# Substitutions in a minibinder against a Fulvivirga Hsp20 protein

The target was an Hsp20/alpha crystallin family protein from Fulvivirga.

Target sequence: MRYDRDIKVVHEILKSVDINNTLNGGRSEPQIAIRKEGESYLLTARVPGVDILDLQVEILNGKVIVHHPMLFDSDSGILTVPQVVAAFPITNGIDYENIEARKVDERLEVRLPWNDLNKGYNRHIDINF

Starting binder sequence: DDKIEAIEFLIFSYREQEKLYKKVLKLIEKSSSKNKDKISKKIKKKMKDVESGFIKQIEKALQ

Structure prediction before any mutation:
Amino acid sequence: MRYDRDIKVVHEILKSVDINNTLNGGRSEPQIAIRKEGESYLLTARVPGVDILDLQVEILNGKVIVHHPMLFDSDSGILTVPQVVAAFPITNGIDYENIEARKVDERLEVRLPWNDLNKGYNRHIDINF
Amino acid sequence: DDKIEAIEFLIFSYREQEKLYKKVLKLIEKSSSKNKDKISKKIKKKMKDVESGFIKQIEKALQ
């Protein structure tokens, strides 16, 4: 994650100001799941109380990361910190160039298609005498 | 098999959340902010809330 490696990013976070009262509103436990669908993994995420437009998907350090901003008070206003909602490793069996994300109603869907190595190769091998 | 993958996904997601919070806490300790102790305390509380939600999801997945 870019925030893990760059002191400049933390400095920008400390200066950011944005109030998001959804973090203080009732229960907002994330609802996340992974399942096999077709020849792919389908990651789903729903975060009650968080605007679906605030959910973001990035590929960082070989991982799919779903996150949204989280707000705290600071000296210069509100500190914005990313909150990871879900993460999934992009293994050698995943076709990382064709990972796609879409928003369906209030649910984020991330499709991670399998590559040829993960789909399997089945063939008969003839034995010659 | 599907339950194992679901639990592995939940554990992996929690570990990435924990890594991020630990990194942020470390960087906040190095900052010159007068409110860094208050911010760190709020982030640690948020970490505990996230952990509780994760445990709930694991228990539900095992049922």

All structures and binding effects described here were computed, and none were measured.

## 1. I39N

The binder's I39, in helix 2, had no steady contact with the target. I39N was predicted to weaken binding greatly, and the variant could not be placed reliably on the target. The contacts did not explain this, though asparagine may have destabilized the binder's own helical fold.

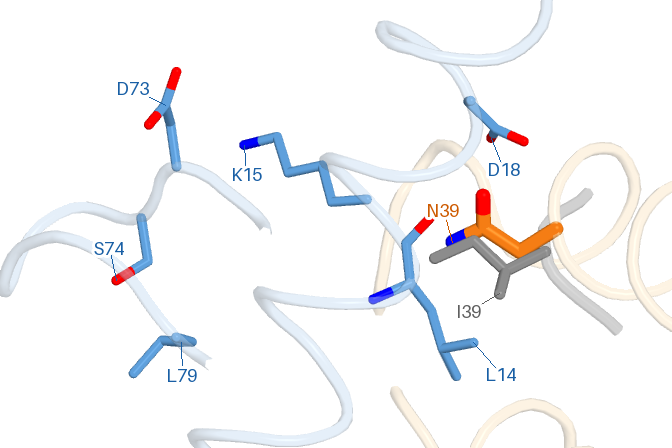
I39N is shown near target D73, S74 and L79, with the old side chain gray, the new one orange and target residues blue. Here and below, any dashes link polar atoms that lie close in one sampled model; the description keeps to bonds found in a majority of the models.

## 2. K46L

K46L replaced a helix 2 lysine that lay against target M70. Predicted binding was weaker, with no well-defined binding mode. Leucine is a reasonable partner for methionine, so the loss suggested that lysine's reach or polar tip mattered.

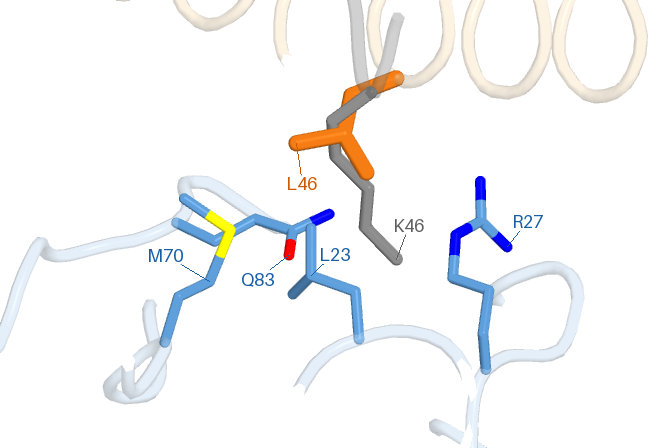
K46L is shown with target L23, M70 and Q83.

## 3. F9M, K34L and K56Y

This variant combined F9M in helix 1, K34L in the loop and K56Y in helix 2. F9 nestled among target I32, A33, I34, L43, A86, A87 and F88, whereas K34 had no steady partner and K56 only grazed target E29. The calculation strongly disfavored the combination and gave no reliable complex. Losing the well-packed ring was the likeliest cause, although the three effects could not be separated.

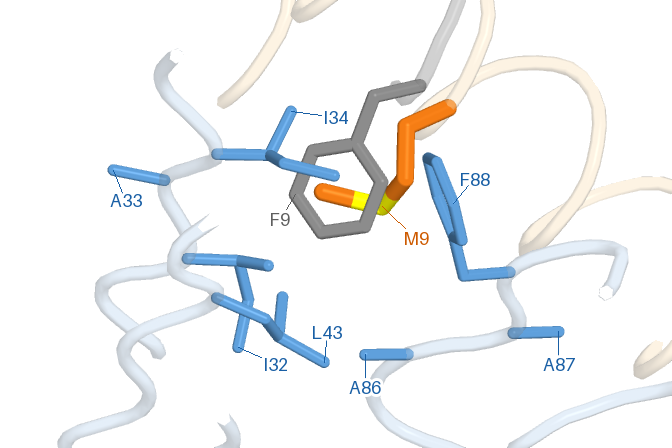
F9M is shown among target I32, I34, L43 and F88.

## 4. F12Y, K23Y and K42Y

F12Y and K23Y changed helix 1, and K42Y changed helix 2. F12 rested on target K63, A87, F88 and P89, K23 brushed target Y3, D4 and R5, and K42 made no lasting contact. Predicted binding was much weaker, and the binder's placement became uncertain. A hydroxyl may have fitted poorly at position 12, but either of the other tyrosines could have contributed.

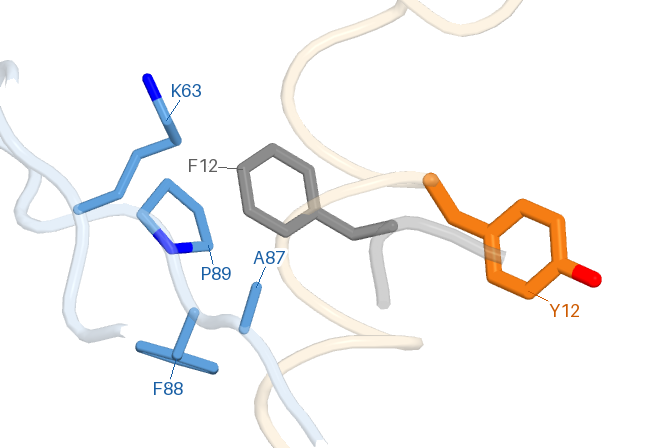
F12Y is laid onto the parent's pose beside target K63, A87, F88 and P89.

## 5. F9R

F9R alone replaced the ring seated among target I32, I34 and L43. It was predicted to diminish binding sharply, and no convincing pose emerged. This hydrophobic patch on the target's strands probably could not compensate for burying a charge.

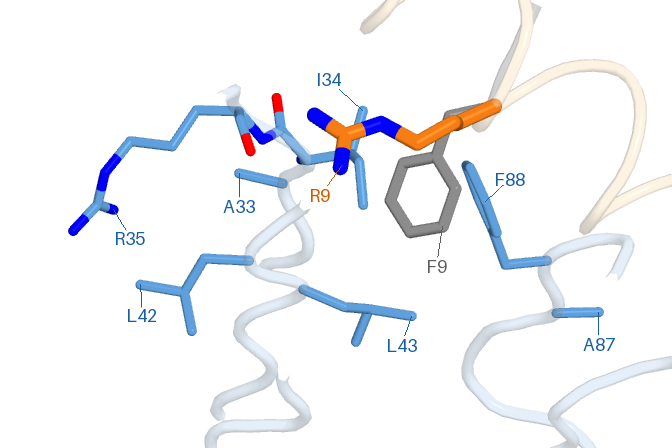
F9R is laid onto the parent's pose near target I34, L43 and F88.

## 6. F12H

F12H put a smaller, more polar ring where phenylalanine had touched target K63, A87, F88 and P89. The substitution was strongly disfavored by the calculation, leaving no dependable contacts to inspect. Position 12 appeared to need a broad nonpolar face.

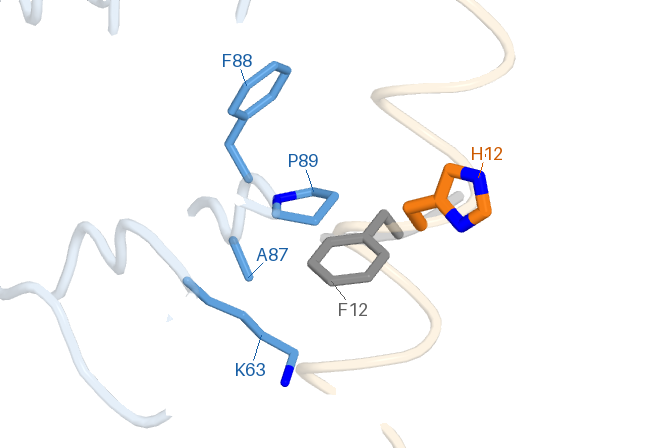
F12H is shown with target K63, A87, F88 and P89.

## 7. E16D

E16D shortened a helix 1 glutamate that leaned on target K63 and A87. Predicted binding was far weaker, with no settled arrangement of the two chains. Since the charge was unchanged, the likely costs were lost reach and aspartate's lower helix propensity.

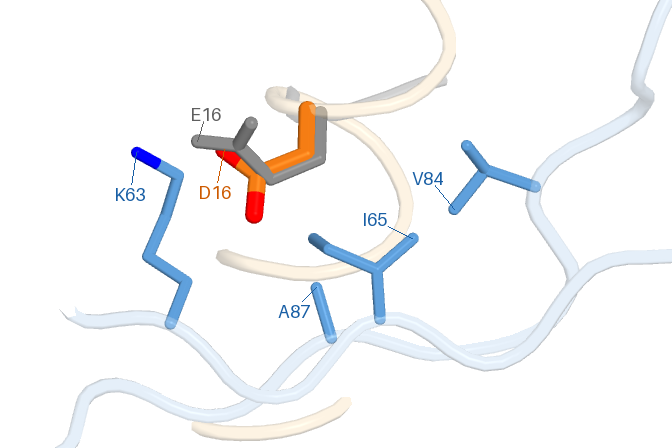
E16D is laid onto the parent's pose near target K63, I65, V84 and A87.

## 8. K46W

K46W exchanged the lysine beside target M70 for tryptophan. It was predicted to weaken binding greatly, and the complex was poorly defined. The indole may have been too bulky. Together with K46L, this suggested that hydrophobic surface alone did not satisfy the site.

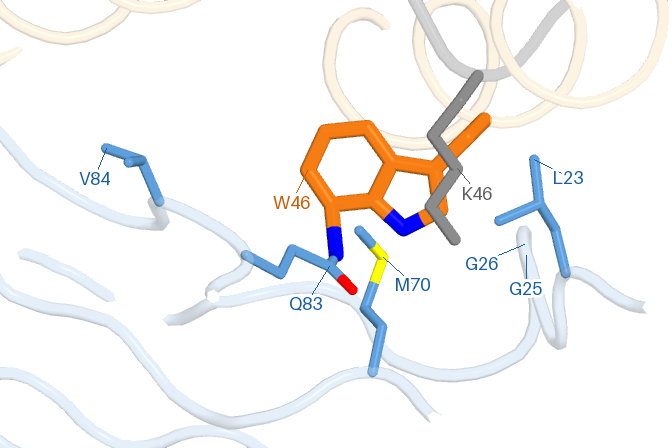
K46W is shown near target L23, M70, Q83 and V84.

## 9. Q17I

In helix 1, Q17 touched target V84 and hydrogen-bonded to its backbone. Q17I was predicted to diminish binding and gave no trustworthy pose. An isoleucine side chain cannot make that bond, which probably left a backbone group on the target strand without a partner.

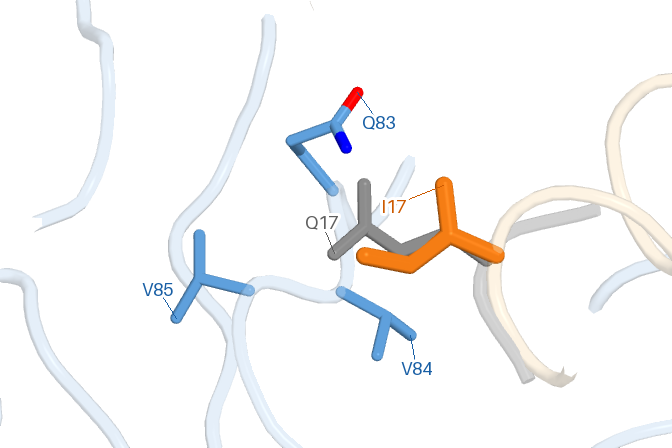
Q17I is shown beside target Q83, V84 and V85.

## 10. L20I

L20I moved the branch point of a helix 1 side chain that sat against target P82. The calculation favored it, and this variant became the parent sequence. The binder shifted, leaving I20 in only glancing contact with target P82 and V84 and separating binder L27 from target V10. These contacts did not explain the gain, which may have come from the overall repositioning.

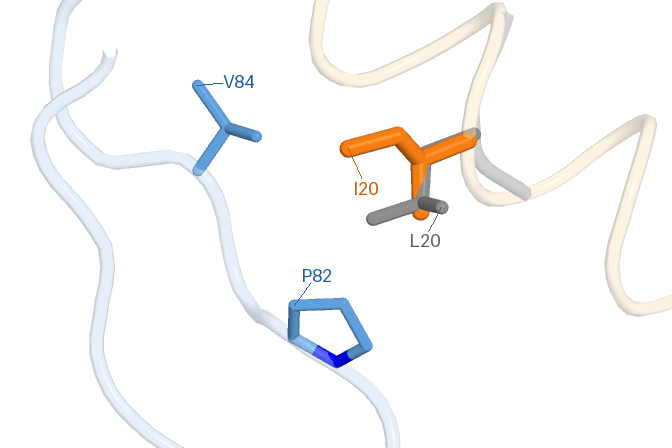
L20I is shown near target P82 and V84, with the old binder laid onto the new pose.

## 11. L10F

L10F enlarged a helix 1 residue in contact with target I32. Predicted binding was much weaker than for the new parent sequence, and no clear binding mode remained. There was probably too little room for another rigid ring next to binder F9.

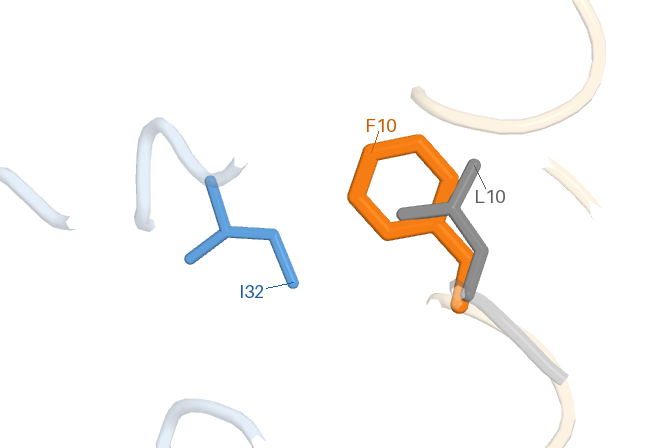
L10F is laid onto the parent's pose beside target I32.

## 12. I4K, E5Q and F54V

I4K and E5Q in helix 1 came with F54V in helix 2. I4 had touched target Y3, E5 had formed a salt bridge with target K36, and F54 had lain against target I13. The set was predicted to diminish binding greatly.

In the shifted complex, K4 and V54 had no steady partners, and Q5 rested on target Y41 without the salt bridge. Lost charge pairing and lost hydrophobic contact could both have contributed.

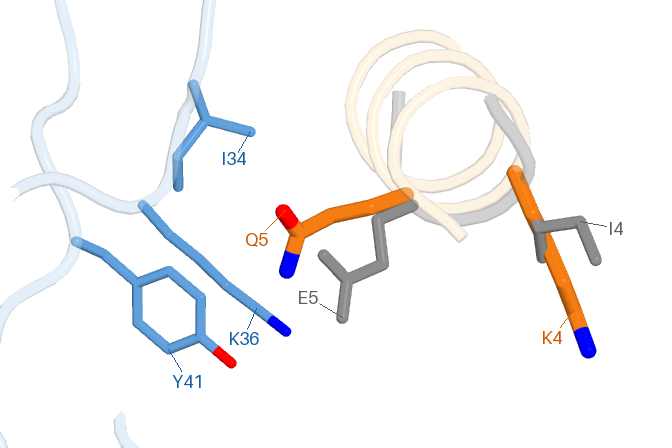
E5Q and I4K are shown with target I34, K36 and Y41, with the old binder laid onto the new pose.

## 13. N35D, K46H and G53F

N35D altered the loop, while K46H and G53F altered helix 2. N35 had hydrogen-bonded to target D75, K46 had contacted target M70, and G53 had scarcely reached target E29. Together they were predicted to strengthen binding, and all three joined L20I in the parent sequence.

D35 hydrogen-bonded to target S74 and S76 and to the backbone of D75 and S76, despite the nearby like charge of D75. H46 lay against target M70 and F72 and hydrogen-bonded to Q83, while F53 covered target E29, P30 and I32. Elsewhere, binder K38 gained a salt bridge to target D75, and binder Y21 moved from target M70 to F72 and V81. Binder F9 lost target F88, and binder K42 lost target F72. The added packing and hydrogen bonds plausibly outweighed these losses, but no single substitution could be credited.

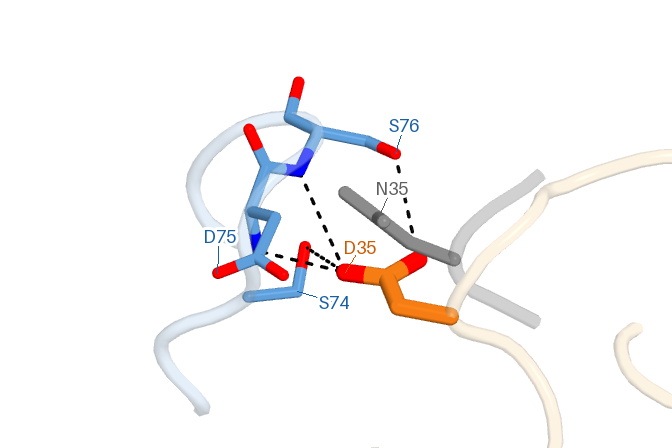
N35D is shown with target S74, D75 and S76.

## 14. Q17N

Q17N shortened the glutamine that now touched target Q83 and V84 and hydrogen-bonded to Q83 and the V84 backbone. It was predicted to boost binding and was carried into the parent sequence.

N17 kept both hydrogen bonds and the V84 packing. As the pose adjusted, binder V50 reached target L23, while binder I4, I11 and D35 lost their respective contacts with target Y3, V10 and the S76 backbone. Set beside Q17I, this suggested that the amide mattered and that a shorter one seated the helices better.

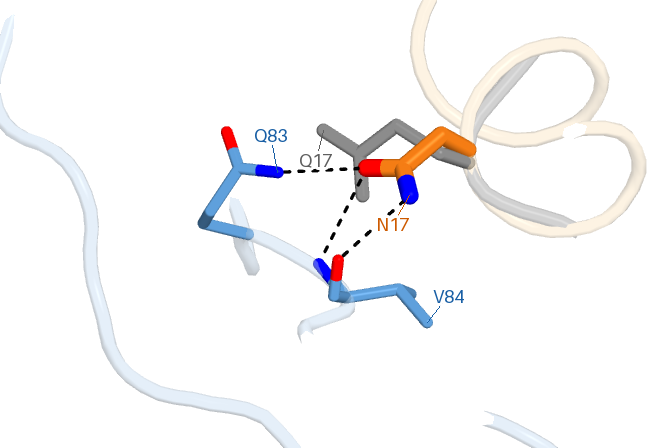
Q17N is shown beside target Q83 and V84, with the old binder laid onto the new pose.

## 15. H46L

H46L removed the imidazole that contacted target L23, M70 and F72 and hydrogen-bonded to Q83. Predicted binding was far weaker. The binder moved, and L46 only skimmed target F72 and Q83. Binder Y21 and I39 also came away from F72, and the salt bridge from binder K38 to target D75 broke. Leucine had now fared worse than both lysine and histidine, suggesting a need for packing combined with a well-placed polar group.

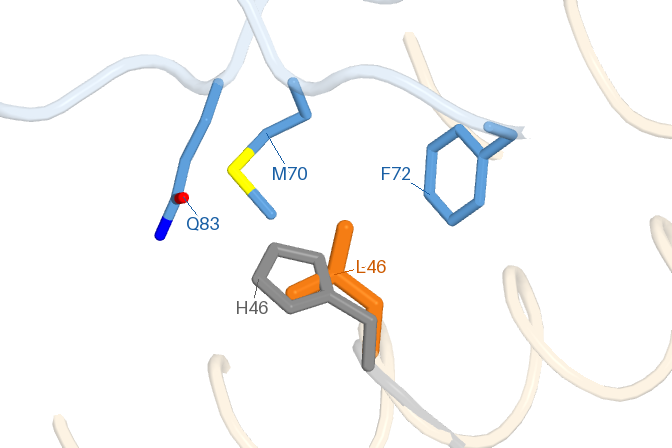
H46L is shown with target M70, F72 and Q83, with the old binder laid onto the new pose.

## 16. F9I

F9I introduced a branched aliphatic side chain where the ring had met target I32, A33, I34, L43, A86 and A87. The calculation strongly disfavored it. I9 reached only target I34 and F88 in an altered pose. Binder Y21 gained a hydrogen bond to the target P82 backbone, but those from binder E5 to target Y41 and from binder N17 and Y21 to target Q83 disappeared. Isoleucine apparently lacked the size and shape to anchor the helix.

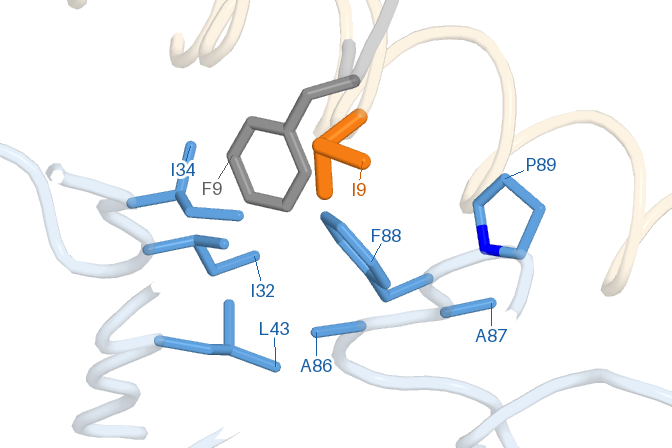
F9I is shown among target I32, I34, L43 and F88.

## 17. F9Y, L27K and S31N

F9Y added a hydroxyl to the same ring, alongside L27K in helix 1 and S31N in the loop, two sites without steady target contacts. The variant was predicted to weaken binding.

Y9 retained only target I34, and K27 and N31 remained unengaged. The displaced binder gained contacts from I11 to target V10 and from I55 to target V17, but its E5, V50 and F54 lost target Y41, L23 and I32, respectively. A hydroxyl unsuited to the nonpolar patch would fit the other results at position 9, though F9Y was not tested alone.

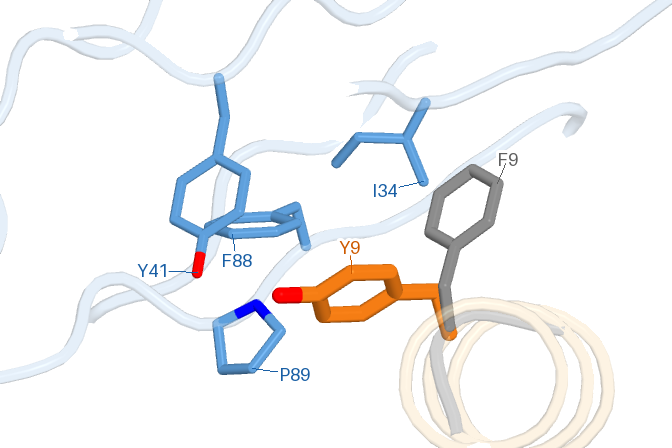
F9Y is shown near target I34, Y41, F88 and P89, with the old binder laid onto the new pose.

## 18. K26E

K26E reversed the charge of a helix 1 residue with no persistent target partner. Predicted binding was essentially unchanged, and the parent sequence was kept. E26 also stayed clear of the target, although the pose shifted and binder V50 lost target L23. The site probably tolerated either charge because it lay outside the interface.

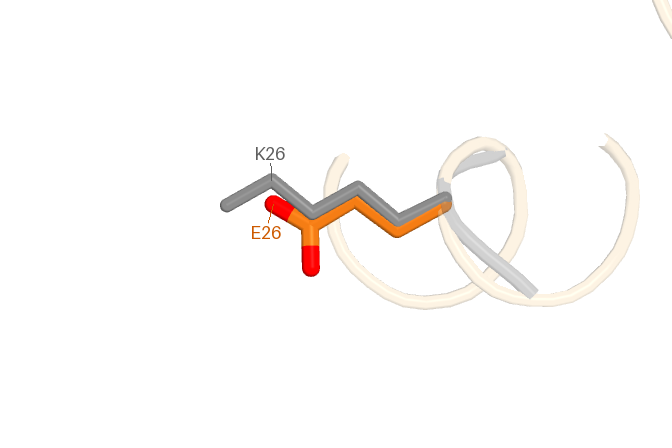
K26E is shown with the old binder laid onto the new pose and no target residue close enough to draw.

## 19. F54Y

F54Y modified a helix 2 ring that now rested on target I32. The calculation favored neither version, so F54 was retained. With the binder repositioned, Y54 hydrogen-bonded to the target V85 backbone instead. The new bond may have roughly offset the lost packing.

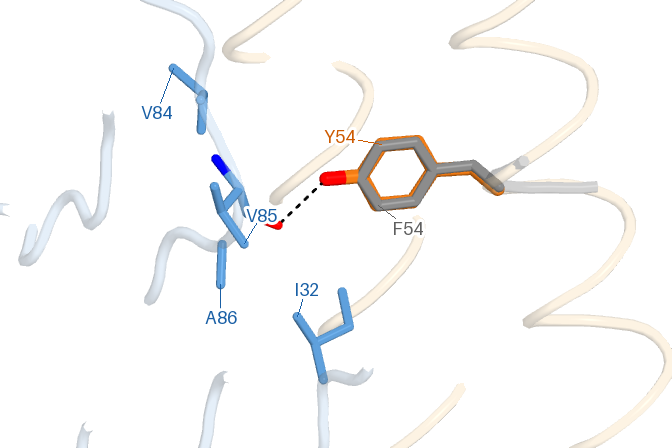
F54Y is shown with target I32, V84, V85 and A86.

## What the predictions favored

The best design carried Q17N, L20I, N35D, K46H and G53F. Its interface was modelled with confidence, and its predicted binding was far stronger than that of the starting binder.

Final sequence: DDKIEAIEFLIFSYRENEKIYKKVLKLIEKSSSKDKDKISKKIKKHMKDVESFFIKQIEKALQ

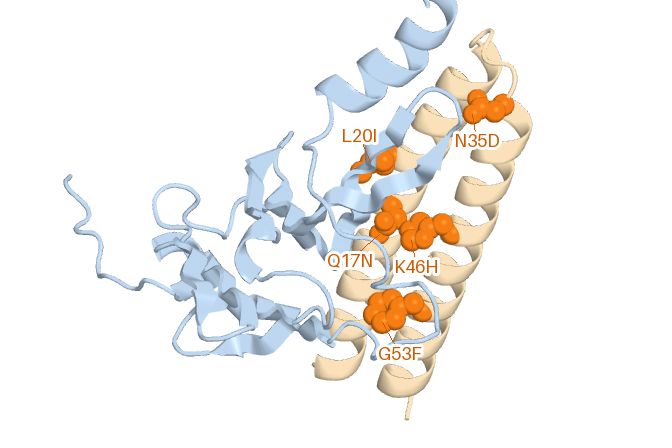
The final complex is shown with the target pale blue, the binder pale orange and side chains that differ from the start as orange spheres.

On binder helix 1, the predictions favored phenylalanine at position 9 against target I32, I34 and L43, and at position 12 against target A87, F88 and P89. They preferred leucine at 10, the longer acid at 16 and isoleucine at 20. Polar groups complemented this packing: a short amide at 17 bonded to target Q83 and the V84 backbone, S13 bonded to the target A87 backbone, and E5 paired with target K36, although S13 and E5 were never tested individually.

On helix 2, the clearest preference was for histidine at 46, which combined packing on target L23, M70 and F72 with a hydrogen bond to Q83. Binder Y21, I39 and I43 also gathered around target F72. Binder F53, over target E29 and P30, and the loop residue D35, beside target D75, were favored only as part of a combination.

The calculations argued against shrinking or adding polarity to the rings at 9 and 12, enlarging 10, shortening 16, putting asparagine at 39 or tryptophan at 46, and replacing the hydrogen-bonding side chains at 17 and 46 with aliphatic ones.